User: The target is the Ser/Thr protein kinase RdoA from Paenibacillus.

Target sequence: MIPSNFVFHEQEARAIDFGACGFGYYLFDLGWTLSYIHPAFRDQLLESYTQQFDLPHNYVQRLEGFFVAAQLETMNFWLGLPEANEWLPCHISKLARREFKRYVNKEEFLFSGTPYWE

Starting minibinder: SREEARAILAWVERETRRLKELAEREDLSAEELMYLFVEAVIAVFEAPLLMMSGELSPEERERARRSYEELMRVQRELFERALRA

Modelled complex:
């Protein structure tokens, strides 16, 4: 599923974006964008991005954390729309078994593994 | 099953208490704070499933709602601290 509608709604509705305007966190935006891209292609996106921006030394762990933050915002947005969120329990369960599980086990999920949407 | 849902609820409540206590610590690195943030998000993600569960009593669903609210406060604090560190 192409999550473009989620992207559009997330950016329009996010209170964290207002807080991010106070901080200017391009890593948050990047982590969120990566959450819609298959792991196999994320290194290509990052390579293109780093031509314009330096990444911190521990950027993978940080980007994975921001990925998780973006998924929390997605969940909170769709919890408020019960007539349109029947997909949400499956989405949560897949995230828990896949990206989230690897992160807390200190395993990288950014470049490999089965993504939550498959 | 009802038994599984109750076990998950108990786990969510234990995680809520544990993460609240850890969030009060002032000696955590940005990396540690981010890991705790993700642990809180994982626990908070279980709470909506419990609140919508047909397997739990209304009282048990209310316990899940309280944990959800508390975990939402905890994850926000951890995330904001991780960004400042």
């Amino acid at each position: 599923m192409i999550p473009s509608n989620f992207v559009f709604h997330e950016q329009e509705a996010r209170a964290i974006d207002f807080g991010a305007c106070g901080f200017g966190y391009y890593l948050f935006d990047l982590g969120w964008t990566l959450s819609y891209i298959h792991p196999a292609f994320r290194d290509q996106l990052l390579e293109s991005y780093t031509q314009q921006f330096d990444l911190p030394h521990n950027y993978v762990q940080r980007l994975e954390g921001f990925f998780v933050a973006a998924q929390l915002e997605t969940m909170n947005f769709w919890l408020g729309l019960p007539e349109a969120n029947e997909w949400l329990p499956c989405h949560i369960s897949k995230l828990a078994r896949r990206e989230f599980k690897r992160y807390v086990n200190k395993e990288e999920f950014l470049f490999s593994g089965t993504p939550y949407w498959e | 099953s009802r038994e599984e849902a109750r076990a998950i609820l108990a786990w969510v409540e234990r995680e809520t208490r544990r993460l609240k206590e850890l969030a009060e610590r002032e000696d955590l690195s940005a990396e540690e704070l981010m890991y705790l943030f993700v642990e809180a998000v994982i626990a908070v993600f279980e709470a909506p499933l419990l609140m919508m569960s047909g397997e739990l009593s209304p009282e048990e669903r209310e316990r899940a709602r309280r944990s959800y609210e508390e975990l939402m406060r905890v994850q926000r604090e951890l995330f904001e601290r991780a960004l400042r560190a």

Model: All structures and binding outcomes here are computational predictions, untested by experiment.

User: The binder's F37 rests against target V68 and A69. How does F to L at position 37 affect the predicted favourability of binding?

Model: It goes down. L37 finds no steady contact, and binder M34, Y35 and V38 each lose one. Leucine may lack the reach of a flat ring here.

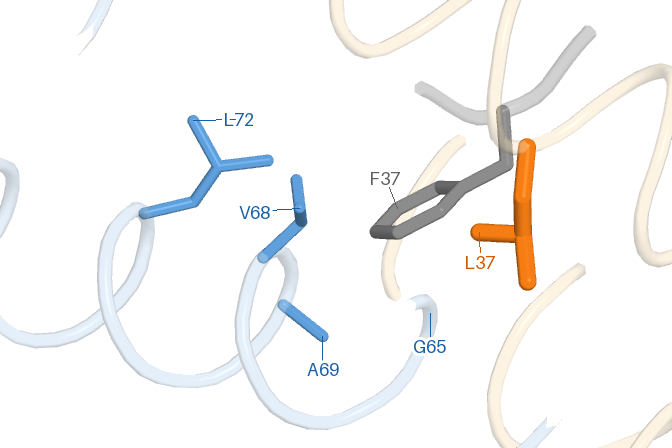
F to L at position 37 near target V68 and A69, with the old side chain gray, the new one orange and target residues blue. In every panel, a dashed line is a polar contact in that particular model; the description keeps to bonds found in a majority of the models.

User: Binder M72 grazes target L72 and N76. Does M to L at position 72 impair predicted binding?

Model: Yes, and the variant has no reliable pose. Such light contacts hardly explain this, though branched leucine may fit less easily than flexible methionine.

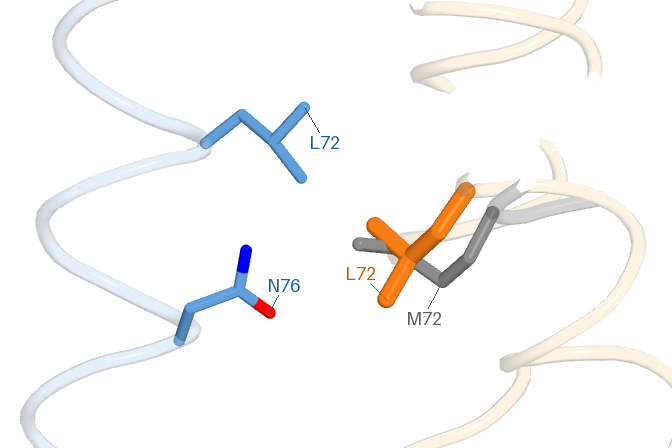
M to L at position 72, beside target L72 and N76.

User: Binder V38 touches target V68 and Y103. With V to I at position 38, is modelled binding stronger or weaker?

Model: Stronger, so this becomes the parent sequence. I38 meets target V104 instead, while binder F37, F45 and P48 pick up target Y103, A96 and I92. A few contacts disappear, but the extra carbon may seat the helix better overall.

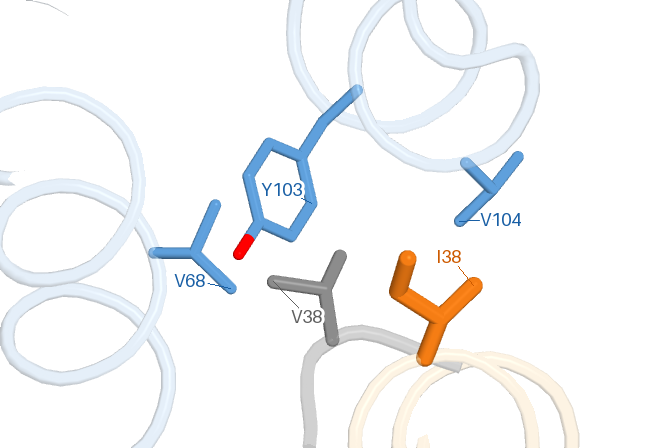
V to I at position 38, with target V68, Y103 and V104.

User: Binder R76 forms a salt bridge with target E73. Weaker or stronger in prediction: R to Q at position 76?

Model: Weaker. Q76 has no lasting target contact, probably because neutral glutamine cannot replace the charge pairing.

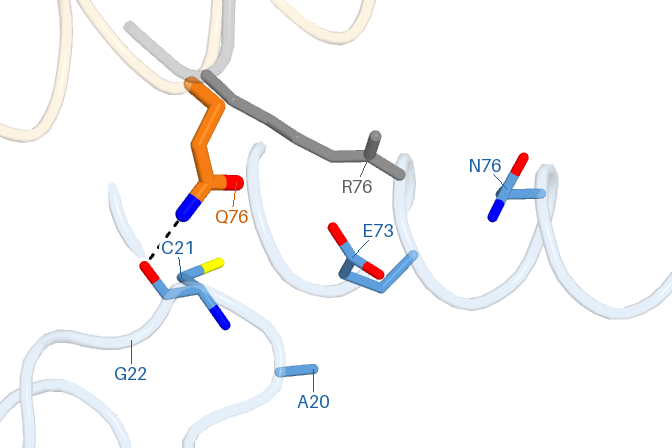
R to Q at position 76, near target E73 and N76.

User: Binder F37 now touches target V68 and Y103, M51 brushes L79, and F79 lies against F23, G65, F66 and A69. What happens to predicted binding with F to E at position 37, M to P at position 51 and F to T at position 79?

Model: It gets far weaker, with no dependable pose. Losing two rings and putting proline in a helix could each hurt, but their effects cannot be separated.

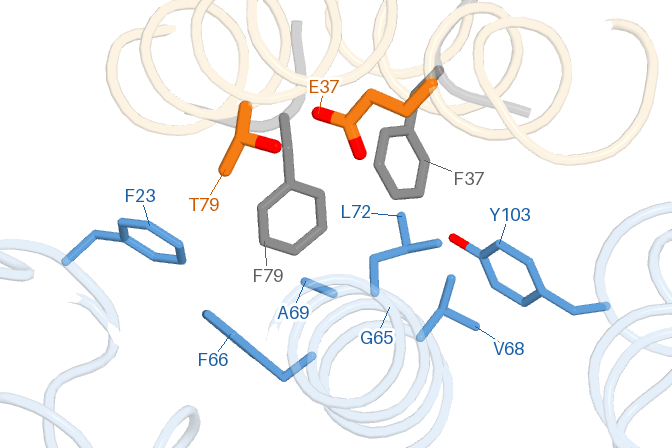
F to T at position 79 and F to E at position 37, overlaid on the parent's pose, with target F66, V68, A69 and Y103.

User: Binder Y68 contacts target M75, N76 and L79, hydrogen bonding to N76. How does computed favourability respond to Y to R at position 68?

Model: It drops sharply, leaving the pose uncertain. A flexible, charged side chain probably covers the greasy M75 and L79 poorly.

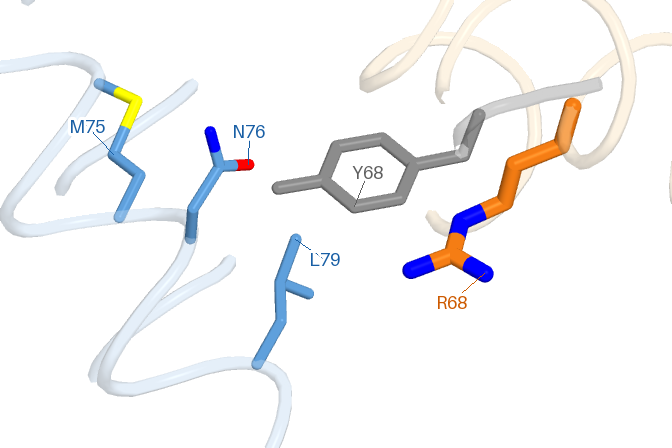
Y to R at position 68, with target M75, N76 and L79.

User: Binder V44 sits against target L72. Does V to N at position 44 impair modelled binding?

Model: Yes, severely, and no convincing pose emerges. Asparagine likely buries a polar amide against leucine without a hydrogen-bond partner.

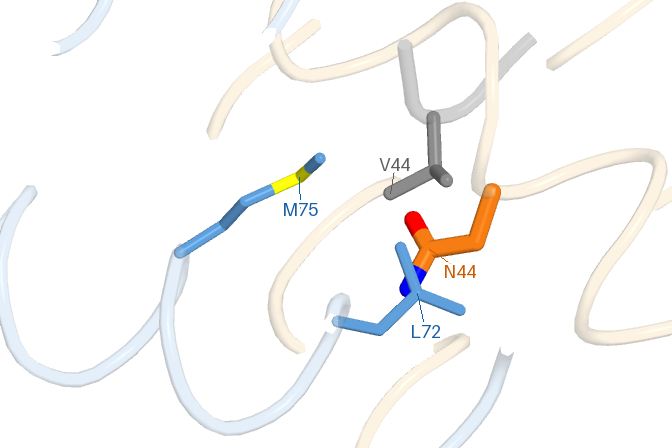
V to N at position 44, near target L72 and M75.

User: Back to binder Y68, touching target M75 and L79 and hydrogen bonding to N76. Is predicted binding stronger or weaker with Y to F at position 68?

Model: Neither; about equal, so the parent keeps tyrosine. F68 still touches N76 and L79 without the hydrogen bond. Together with the arginine result, this suggests the ring matters more than the hydroxyl.

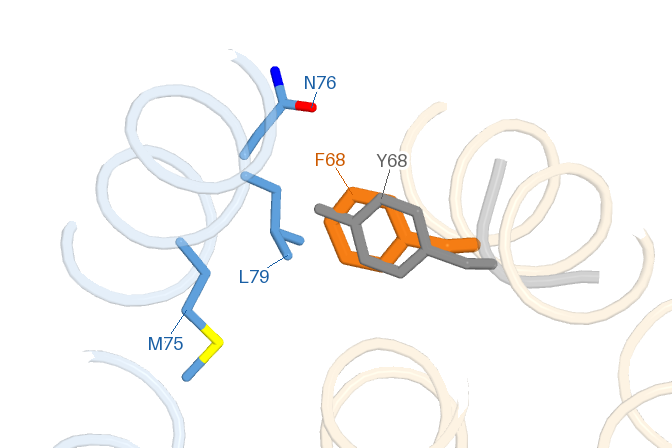
Y to F at position 68, with target M75, N76 and L79.

User: Binder V41 contacts target V68 and F100, P48 contacts M75, L79 and I92, and M51 skims L79. Weaker or stronger in prediction: V to P at position 41, P to A at position 48 and M to I at position 51?

Model: Weaker. P41 touches L72 and F100, A48 keeps only M75, and I51 settles against L79. Proline may strain the helix and alanine may leave a gap, but neither is tested alone.

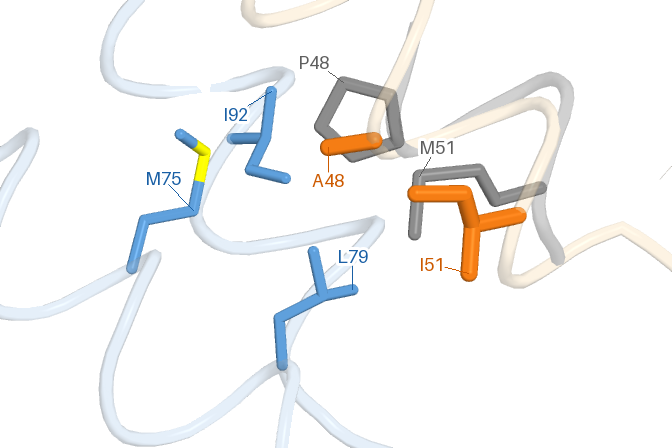
P to A at position 48 and M to I at position 51, with target M75, L79 and I92.

User: Binder F37 still leans on target V68 and Y103. What happens to modelled binding with F to H at position 37?

Model: It improves, giving a new parent sequence. H37 lies against Y103 and hydrogen bonds to it. Histidine keeps the flat ring that leucine lacks and adds a polar link, which may outweigh contacts lost elsewhere.

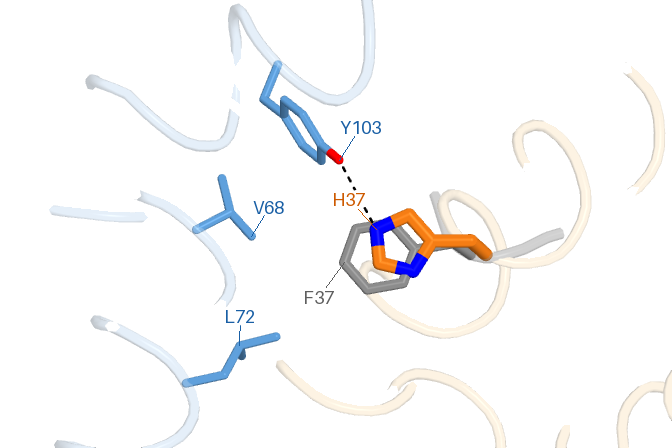
F to H at position 37, with target V68, L72 and Y103.

User: Binder P58 has no steady target contact. How does P to E at position 58 affect predicted favourability?

Model: It is essentially unaffected, and the swap is not kept. E58 makes no steady contact either, which likely explains the indifference.

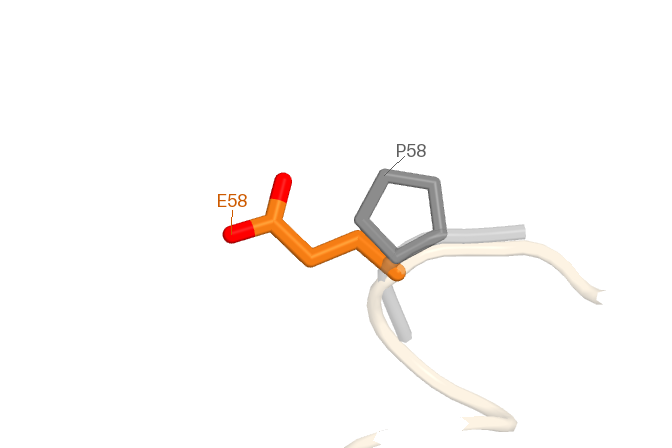
P to E at position 58, with no target residue near enough to draw.

User: Binder F79 now rests on target G65 and F66. Does F to A at position 79 impair computed binding?

Model: Yes, greatly. A79 loses hold of the target. Glycine leaves an open patch that a large ring can cover, and alanine is presumably too small.

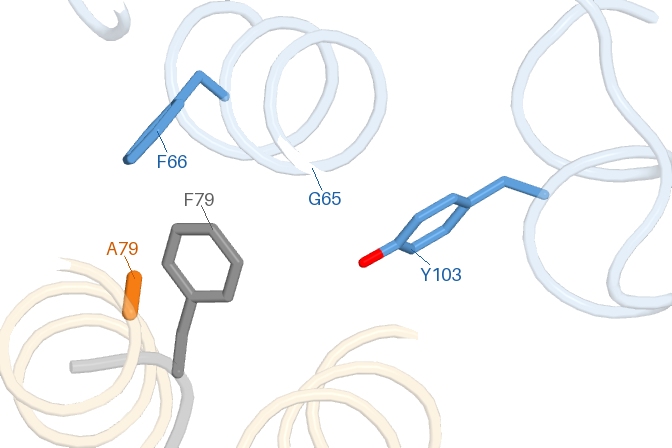
F to A at position 79, with target G65 and F66.

User: Binder M34 grazes target Y103, V44 grazes L72 and M75, and P48 contacts M75, L79 and I92. Is predicted binding stronger or weaker with M to L at position 34, V to T at position 44 and P to L at position 48?

Model: Much weaker, with no trustworthy pose. Threonine adds polarity to a greasy spot and L48 may crowd its site, though no single swap can be blamed.

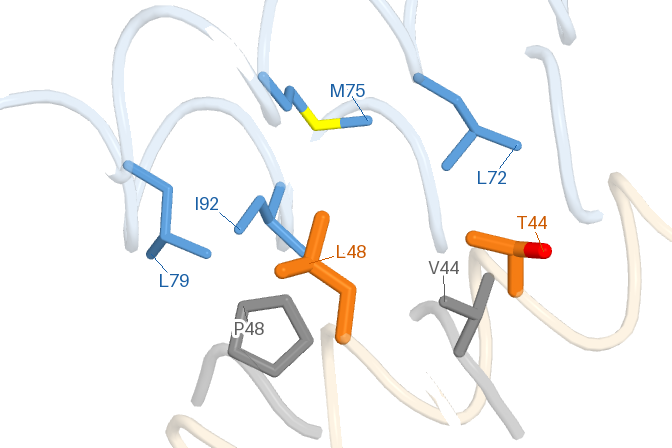
P to L at position 48 and V to T at position 44, with target L72, M75, L79 and I92.

User: Binder L83 touches target F66. Weaker or stronger in prediction: L to V at position 83?

Model: Neither, so leucine stays. V83 also reaches F66, suggesting a smaller hydrophobic side chain suffices.

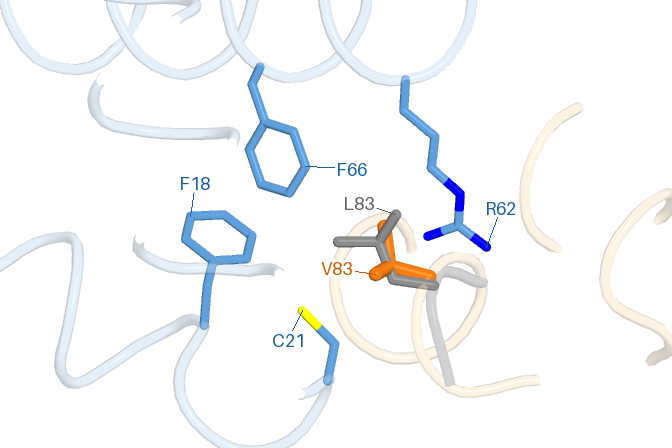
L to V at position 83, near target F18 and F66.

User: Binder P48 nestles among target M75, L79 and I92. What happens to modelled binding with P to Q at position 48 alone?

Model: It gets far weaker, and the pose is unresolved. Glutamine is probably too long and polar for this hydrophobic patch.

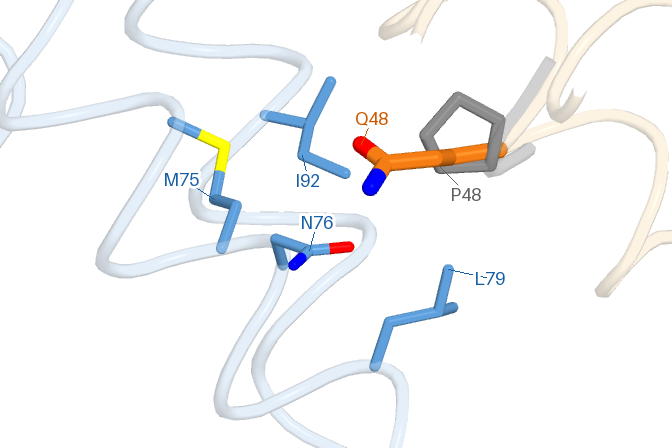
P to Q at position 48, with target M75, L79 and I92.

User: Binder E21 has no steady target contact, I38 touches target V104 and K106, and P48 touches M75, L79 and I92. How does predicted favourability change with E to A at position 21, I to V at position 38 and P to V at position 48?

Model: It goes up, and all three swaps enter the parent sequence. A21 stays off the interface, V38 meets target V68, F100, Y103 and V104, and V48 keeps proline's partners. The pose shifts: binder Y35 gains target Q61 and Y103, while H37 leaves Y103. Valine at 48 may fill the site without kinking the helix, but credit cannot be assigned, especially as isoleucine does better at 38 in the earlier single swap.

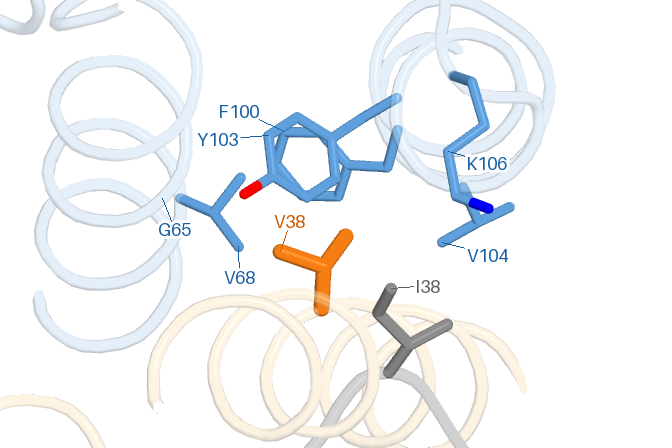
I to V at position 38, with target V68, F100, Y103 and V104.

User: Binder E39 lies against target V104. Does E to K at position 39 impair predicted binding?

Model: No; it is about the same, and the parent stands. K39 also touches V104, so the contact probably depends on the carbon stem rather than the charge.

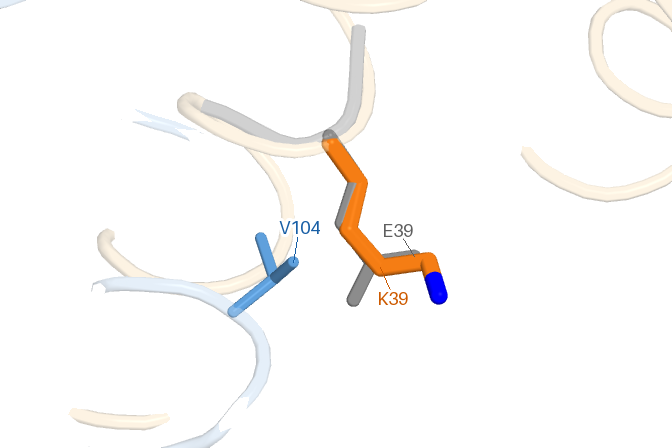
E to K at position 39, beside target V104.

User: Which design is best overall?

Model: The one carrying A21, H37 and V48, with valine restored at 38, is predicted to bind far better than the start: SREEARAILAWVERETRRLKALAEREDLSAEELMYLHVEAVIAVFEAVLLMMSGELSPEERERARRSYEELMRVQRELFERALRA

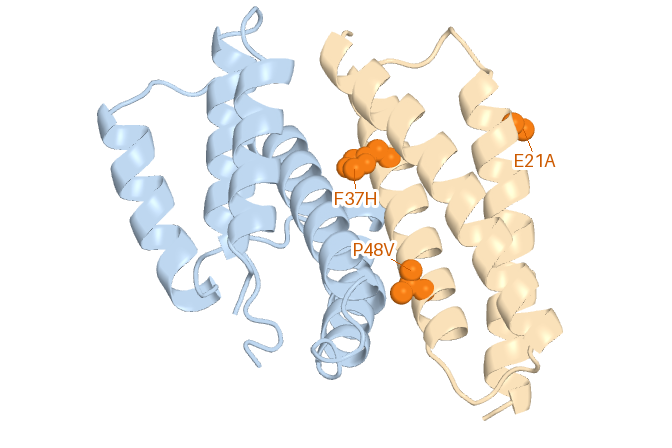
The final complex, target pale blue and binder pale orange, with side chains that differ from the start as orange spheres.

User: What does this target want from a binder?

Model: The predictions favor a hydrophobic helix face. Binder V38, V41, I42, V44 and F45 cover target V68, L72, F100 and V104, while V48, L49 and M52 cover L79, P89 and I92. Position 48 seems to need a compact, nonpolar side chain.

They also favor rings at binder 68 and 79, methionine at 72, and arginine at 76 for target E73. Histidine suits 37, where it finally hydrogen bonds to the backbone of target G65. Binder positions 39, 58 and 83 tolerate the swaps tried. Avoid polar side chains at 44 and 48, leucine at 37 or 72, arginine at 68, and shrinking F79.